# Substitutions in a minibinder against a bacterial YCII-related protein

The target was a YCII-related domain-containing protein from bacteria.

Target sequence: MFIVILNYTAPLDEIDRHLEAHNTWLEENFAAGHFIASGRQDPRTGGLILARANDREELGRILARDPFGRNKVATHTVIDWRPSRASAESQWLLQP

Starting binder sequence: GVQALLAQYSPIEQRRLFHIAKIVHRVLRMRRREAGRGPDAPLDAAEMRAIIEDRAQEAEEDGFHVLRNYYRILLSWSDGDLVDFVREYGSQ

Every structure described here, and every gain, loss or lack of change in binding, was estimated by computation rather than measured.

## 1. R55H

The substitution R55H, in binder helix 3, weakened predicted binding relative to the starting design, which remained the template (the best design so far). R55 had formed a salt bridge with target E28, and the candidate could not be placed reliably on the target. Histidine is shorter and mostly uncharged, so this template probably depended on that positive charge near E28.

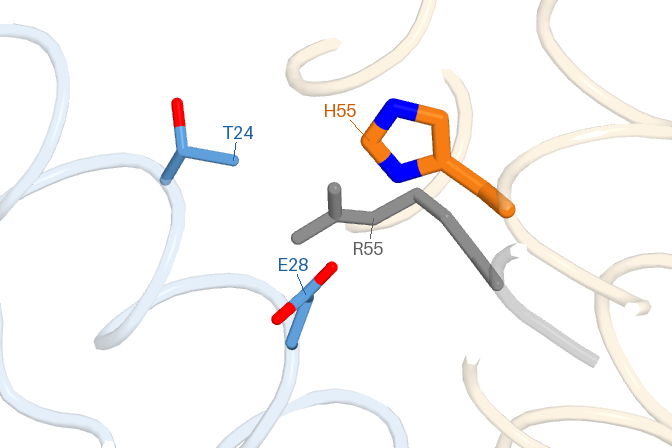
R55H beside target T24 and E28, with the old side chain gray, the new one orange and target residues blue. Only one of the repeated predictions is pictured each time, with dashes for its possible hydrogen bonds; the description keeps to bonds found in a majority of the models.

## 2. Y71P

With Y71P in helix 4, the candidate underperformed the template in silico. The tyrosine had hydrogen-bonded to target E28, whereas the new binding geometry was uncertain. Proline cannot donate that bond and tends to disrupt helices, and either effect could have contributed.

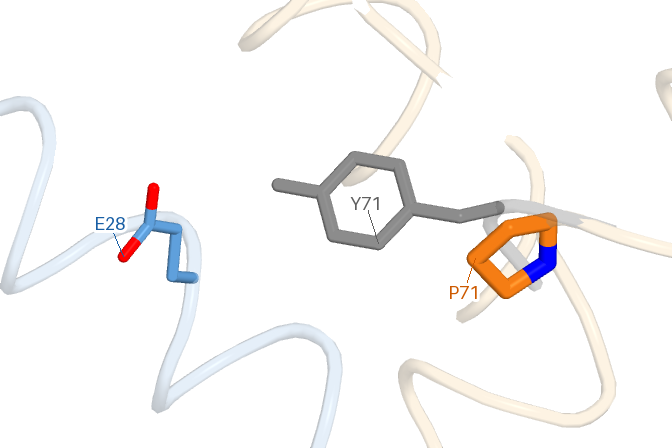
Binder substitution Y71P, shown with target E28.

## 3. Y71R

Arginine at the same position, Y71R, also gave weaker predicted binding. It could in principle have paired with target E28, but no dependable model of the complex emerged. Opposite charge alone apparently did not replace the tyrosine's ring and hydroxyl.

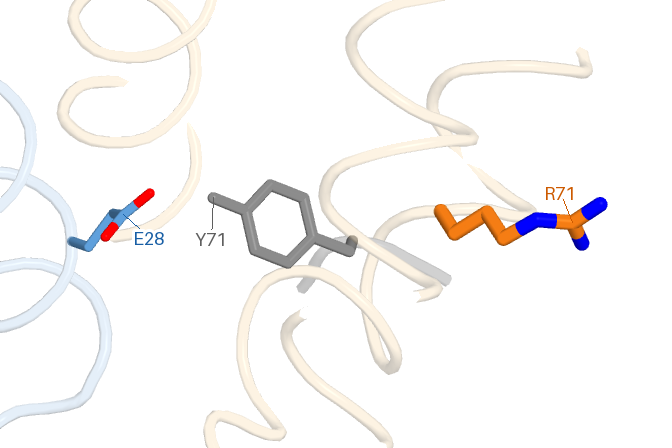
Binder substitution Y71R, shown with target E28.

## 4. G38N

The loop substitution G38N left predicted binding about the same, and the template was retained. Neither glycine nor asparagine touched the target consistently. Elsewhere, binder V66 lost its contact with target A32 at no evident cost.

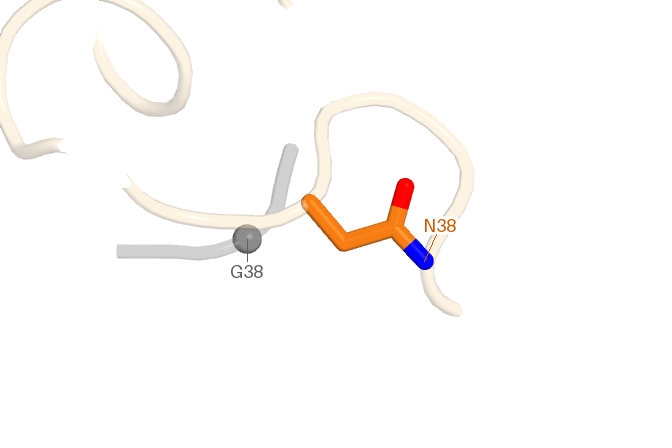
G38N in a binder loop, with no target residue near enough to draw.

## 5. D62E

D62E, in helix 3, performed on a par with the template in silico and was not kept. Aspartate had made a backbone hydrogen bond with target R61 and a salt bridge with target R65. The longer glutamate preserved the bridge and lay against R65, but the hydrogen bond disappeared, as did the contact between binder L67 and target A32. These gains and losses may have balanced.

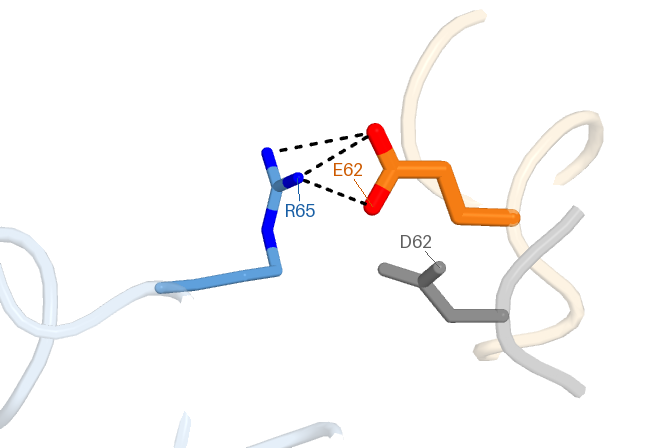
Binder substitution D62E next to target R65.

## 6. I20L, K22R and E58R

This candidate combined I20L and K22R in helix 2 with E58R in helix 3, and its predicted binding was much stronger. It became the template.

Binder L20 only grazed target A31, against which isoleucine had packed. K22 had scarcely reached target E27, whereas R22 lay against it and formed a salt bridge, and binder H19 now met E27 too. Binder position 58 traded a salt bridge with target R65 for one with target E28, while resting against R65 despite their like charges. Better pairing with the target's adjacent glutamates plausibly helped, but no single substitution could be credited.

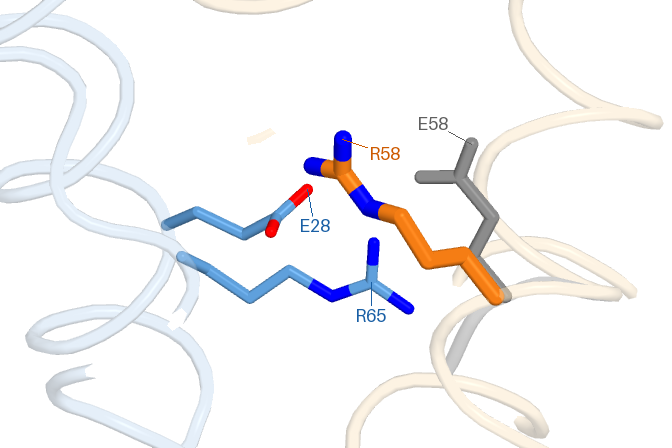
Binder substitution E58R with target E28 and R65.

## 7. H19R

H19R, in helix 2, outperformed the new template in silico and was carried forward. Histidine had hydrogen-bonded to target E27 and touched E27 and A31. Arginine formed a salt bridge with E27 and packed against target F30 and A31, suggesting that a long, charged side chain suited this partly acidic, partly nonpolar patch.

Neighboring binder residues adjusted. L20 settled onto target A31, while R22 lost its packing against target E27 and R26 lost a salt bridge to it.

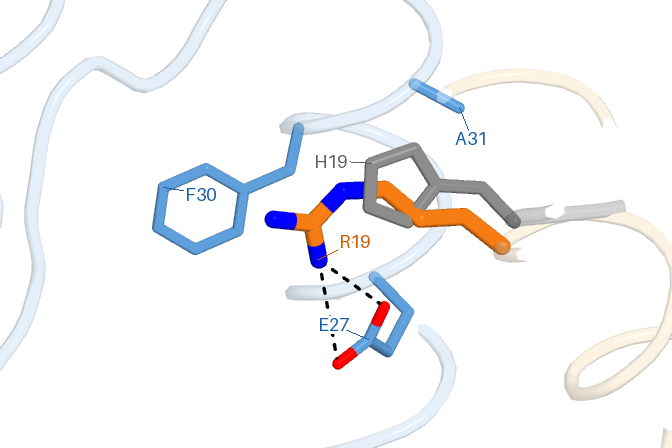
H19R beside target E27, F30 and A31.

## 8. Y71R

Tried on the updated template, Y71R made predicted binding much weaker. Tyrosine had both hydrogen-bonded to target E28 and rested against it, and the arginine candidate again had no trustworthy bound arrangement. This reinforced the inference that the site favored a rigid ring bearing a hydrogen-bond donor.

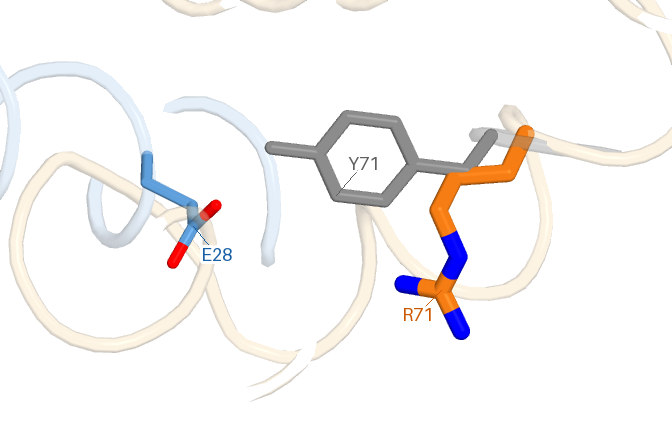
Y71R near target E28, with the candidate overlaid on the template's pose.

## 9. I23V

Predicted binding became much stronger with I23V in helix 2, and this candidate took over as the template. Valine, smaller by one carbon, touched the same target residues as isoleucine: T24, E27 and E28. Binder M30 gained a contact with target T24. The smaller side chain may have let the helices fit more snugly, although the contacts alone hardly explained so large an effect.

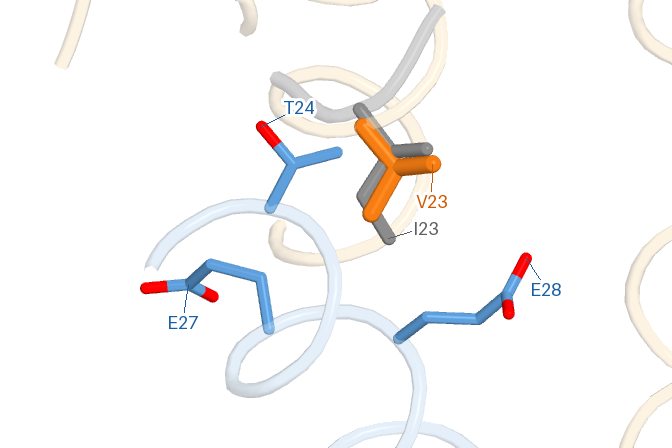
I23V facing target T24, E27 and E28.

## 10. V23Y

The V23Y candidate underperformed in silico, so valine stayed. Tyrosine still packed against target T24 and E28 but no longer against E27. Binder R26 gained a hydrogen bond to the backbone of target N23, while binder R55 lost its salt bridge with target E28. The bulky ring probably forced its surroundings into a poorer fit.

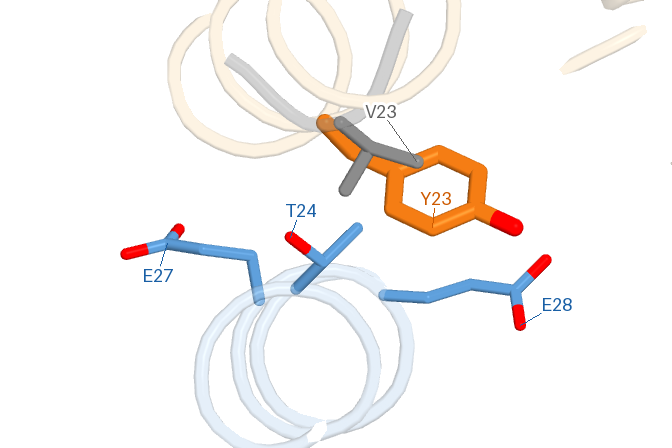
V23Y facing target T24, E27 and E28.

## 11. R16L

R16L, in helix 2, led to weaker predicted binding. Arginine had packed against target A31 and hydrogen-bonded to its backbone. Leucine kept the packing, but its side chain has no donor, making the missing bond the likely cause.

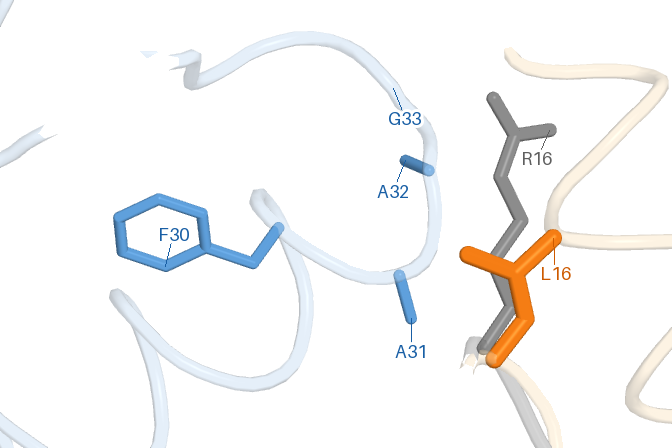
R16L alongside target F30, A31, A32 and G33.

## 12. L67Y

A candidate carrying L67Y in helix 4 underperformed the template by a wide margin in silico. Tyrosine retained leucine's contacts with target E28 and A32 and also reached target H34. In addition, binder R26 hydrogen-bonded to the backbone of target N23, and binder F64 touched target E58. These added contacts did not explain the decline; the larger, more polar side chain may have fitted with strain.

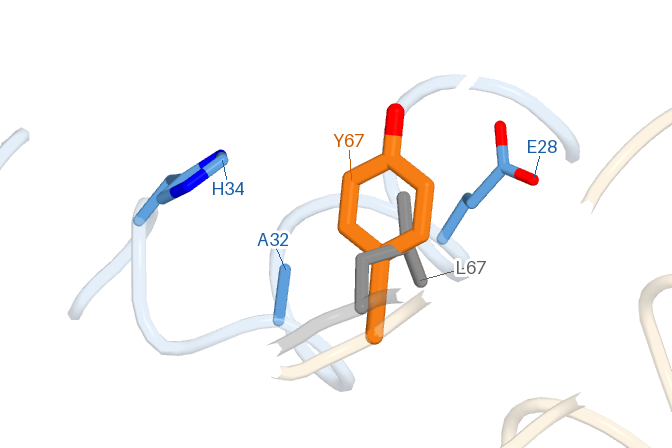
L67Y with target E28, A32 and H34.

## 13. R19I, R58A and Y71L

Together, R19I, R58A and Y71L weakened predicted binding. Binder I19 packed against target E27, F30 and A31 but could not form arginine's salt bridge to E27, although binder R26 gained one. A58 gave up the bridge to target E28 and only brushed target R65, and L71 had no lasting contact in place of the tyrosine's bond to E28. Losing polar partners for the glutamates probably outweighed any relief of repulsion near R65, but the individual effects were not separated.

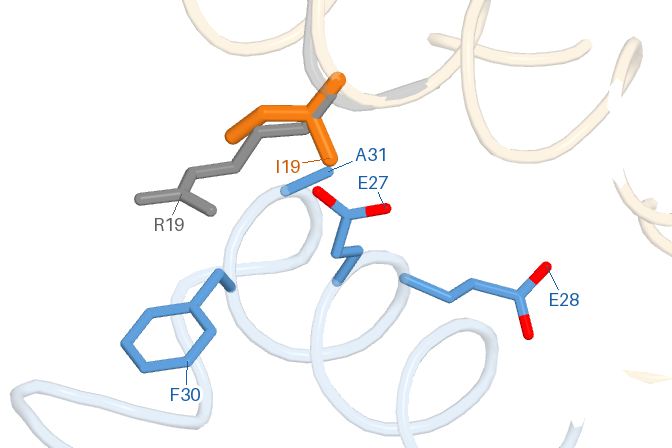
R19I among target E27, E28, F30 and A31.

## 14. R55H

On this template, R55H left predicted binding essentially unchanged, and arginine was retained. The salt bridge to target E28 gave way to a glancing contact. The same substitution had been harmful in candidate 1, but binder R58 now also paired with E28 and may have made R55 dispensable. A substitution's effect can depend on the rest of the sequence.

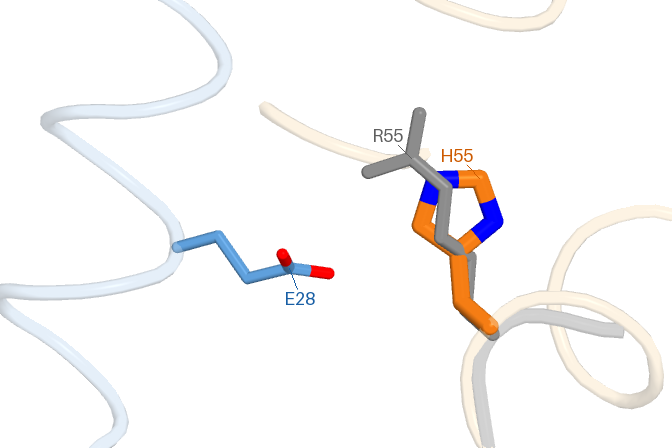
Binder substitution R55H next to target E28.

## 15. V23Q

V23Q produced much weaker predicted binding. Valine had nestled against target T24, E27 and E28, whereas the glutamine candidate's position on the target was unresolved. A longer, polar side chain presumably suited this close-packed spot poorly, consistent with valine also outperforming the larger isoleucine and tyrosine in silico.

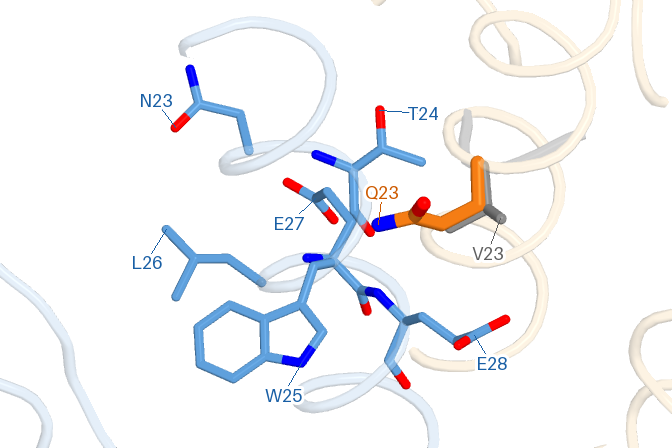
V23Q overlaid on the template's pose, with target residues N23 through E28.

## 16. R16M

With R16M, the binder underperformed in silico. Like leucine, methionine maintained contact with target A31 without hydrogen-bonding to its backbone. Since even a long, flexible replacement fell short, arginine's polar tip appeared to be what mattered.

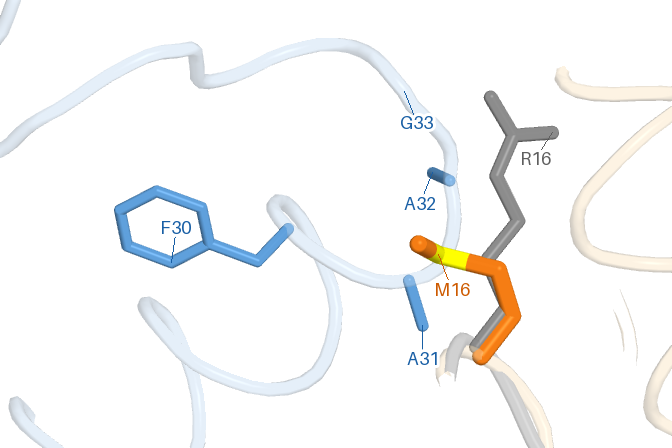
R16M alongside target F30, A31, A32 and G33.

## 17. R19T, M30E and L67A

Predicted binding was far weaker when R19T, M30E and L67A were combined. Binder T19 touched target E27 and A31 but lacked the salt bridge to E27 and the contact with target F30. Binder M30, in helix 2, had covered target E20, A21 and T24; glutamate there made no stable contact, perhaps because E20 repelled it. Binder A67 still reached target A32 but not E28.

A salt bridge from binder R26 to target E27 and a contact from binder V66 to target A32 evidently did not compensate. The loss could not be assigned to any one substitution.

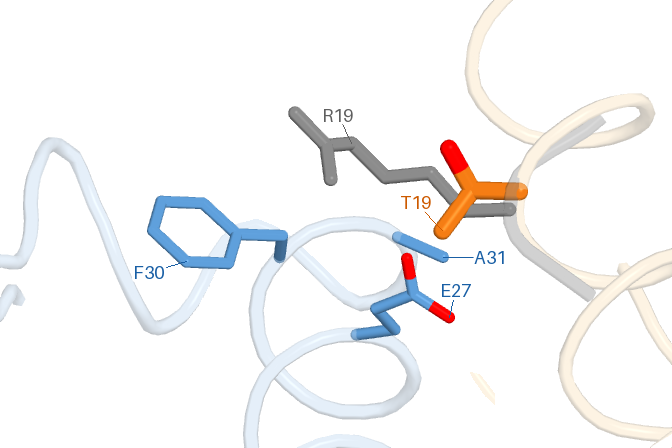
R19T beside target E27, F30 and A31.

## 18. V27S

V27S, in helix 2, roughly matched the template in silico and was not adopted. Valine and serine each only skimmed target T24, which probably explained why the change in polarity mattered little.

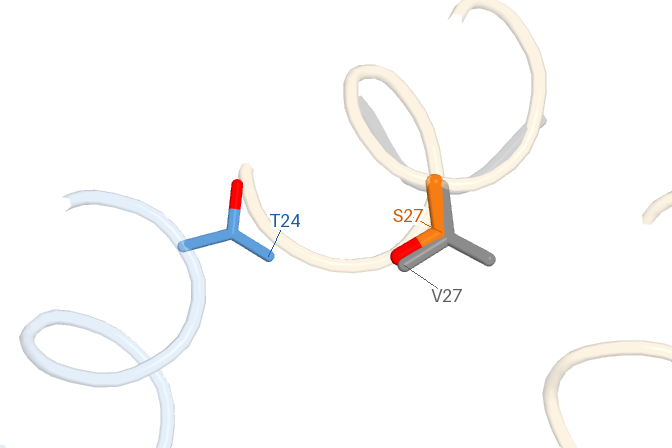
Binder substitution V27S near target T24.

## The final design and what the predictions favored

Candidate 9 was the best overall. It carried H19R, I20L, K22R, I23V and E58R, and its predicted binding was much stronger than that of the starting design, with a confidently modelled interface.

Final binder sequence: GVQALLAQYSPIEQRRLFRLARVVHRVLRMRRREAGRGPDAPLDAAEMRAIIEDRAQRAEEDGFHVLRNYYRILLSWSDGDLVDFVREYGSQ

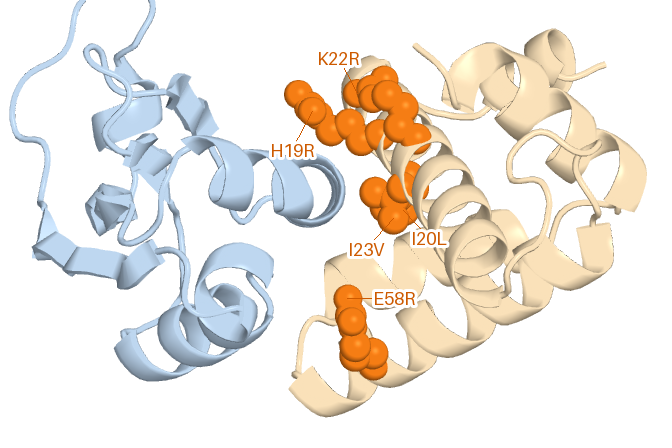
The final complex, with the target pale blue, the binder pale orange and side chains that differ from the start as orange spheres.

The predictions favored positive charges and hydrogen-bond donors facing the target's acidic helix. Binder R19 and R22 paired with target E27, R55 and R58 with target E28, and R33 with target E20, although R55 tolerated histidine in a template containing R58. Tyrosine was preferred at binder position 71, bonding to target E28, and arginine at 16, bonding to the backbone of target A31.

Among these polar contacts, the predictions favored nonpolar side chains of fitting size, particularly a small valine at binder position 23 and leucine at 67. Binder L20 and M30 added packing along the same target helix. Binder F64 lay against target H34, R61 and I62, and either acidic residue at binder position 62 paired with target R65. Positions 20, 22, 30 and 58 were changed only in combinations, and 33 and 64 not at all, so their requirements were less certain.

The changes to avoid, by these predictions, were larger side chains at binder position 23, tyrosine at 67, nonpolar replacements for R16, proline or arginine at 71, and the removal of several partners of target E27 and E28 at once.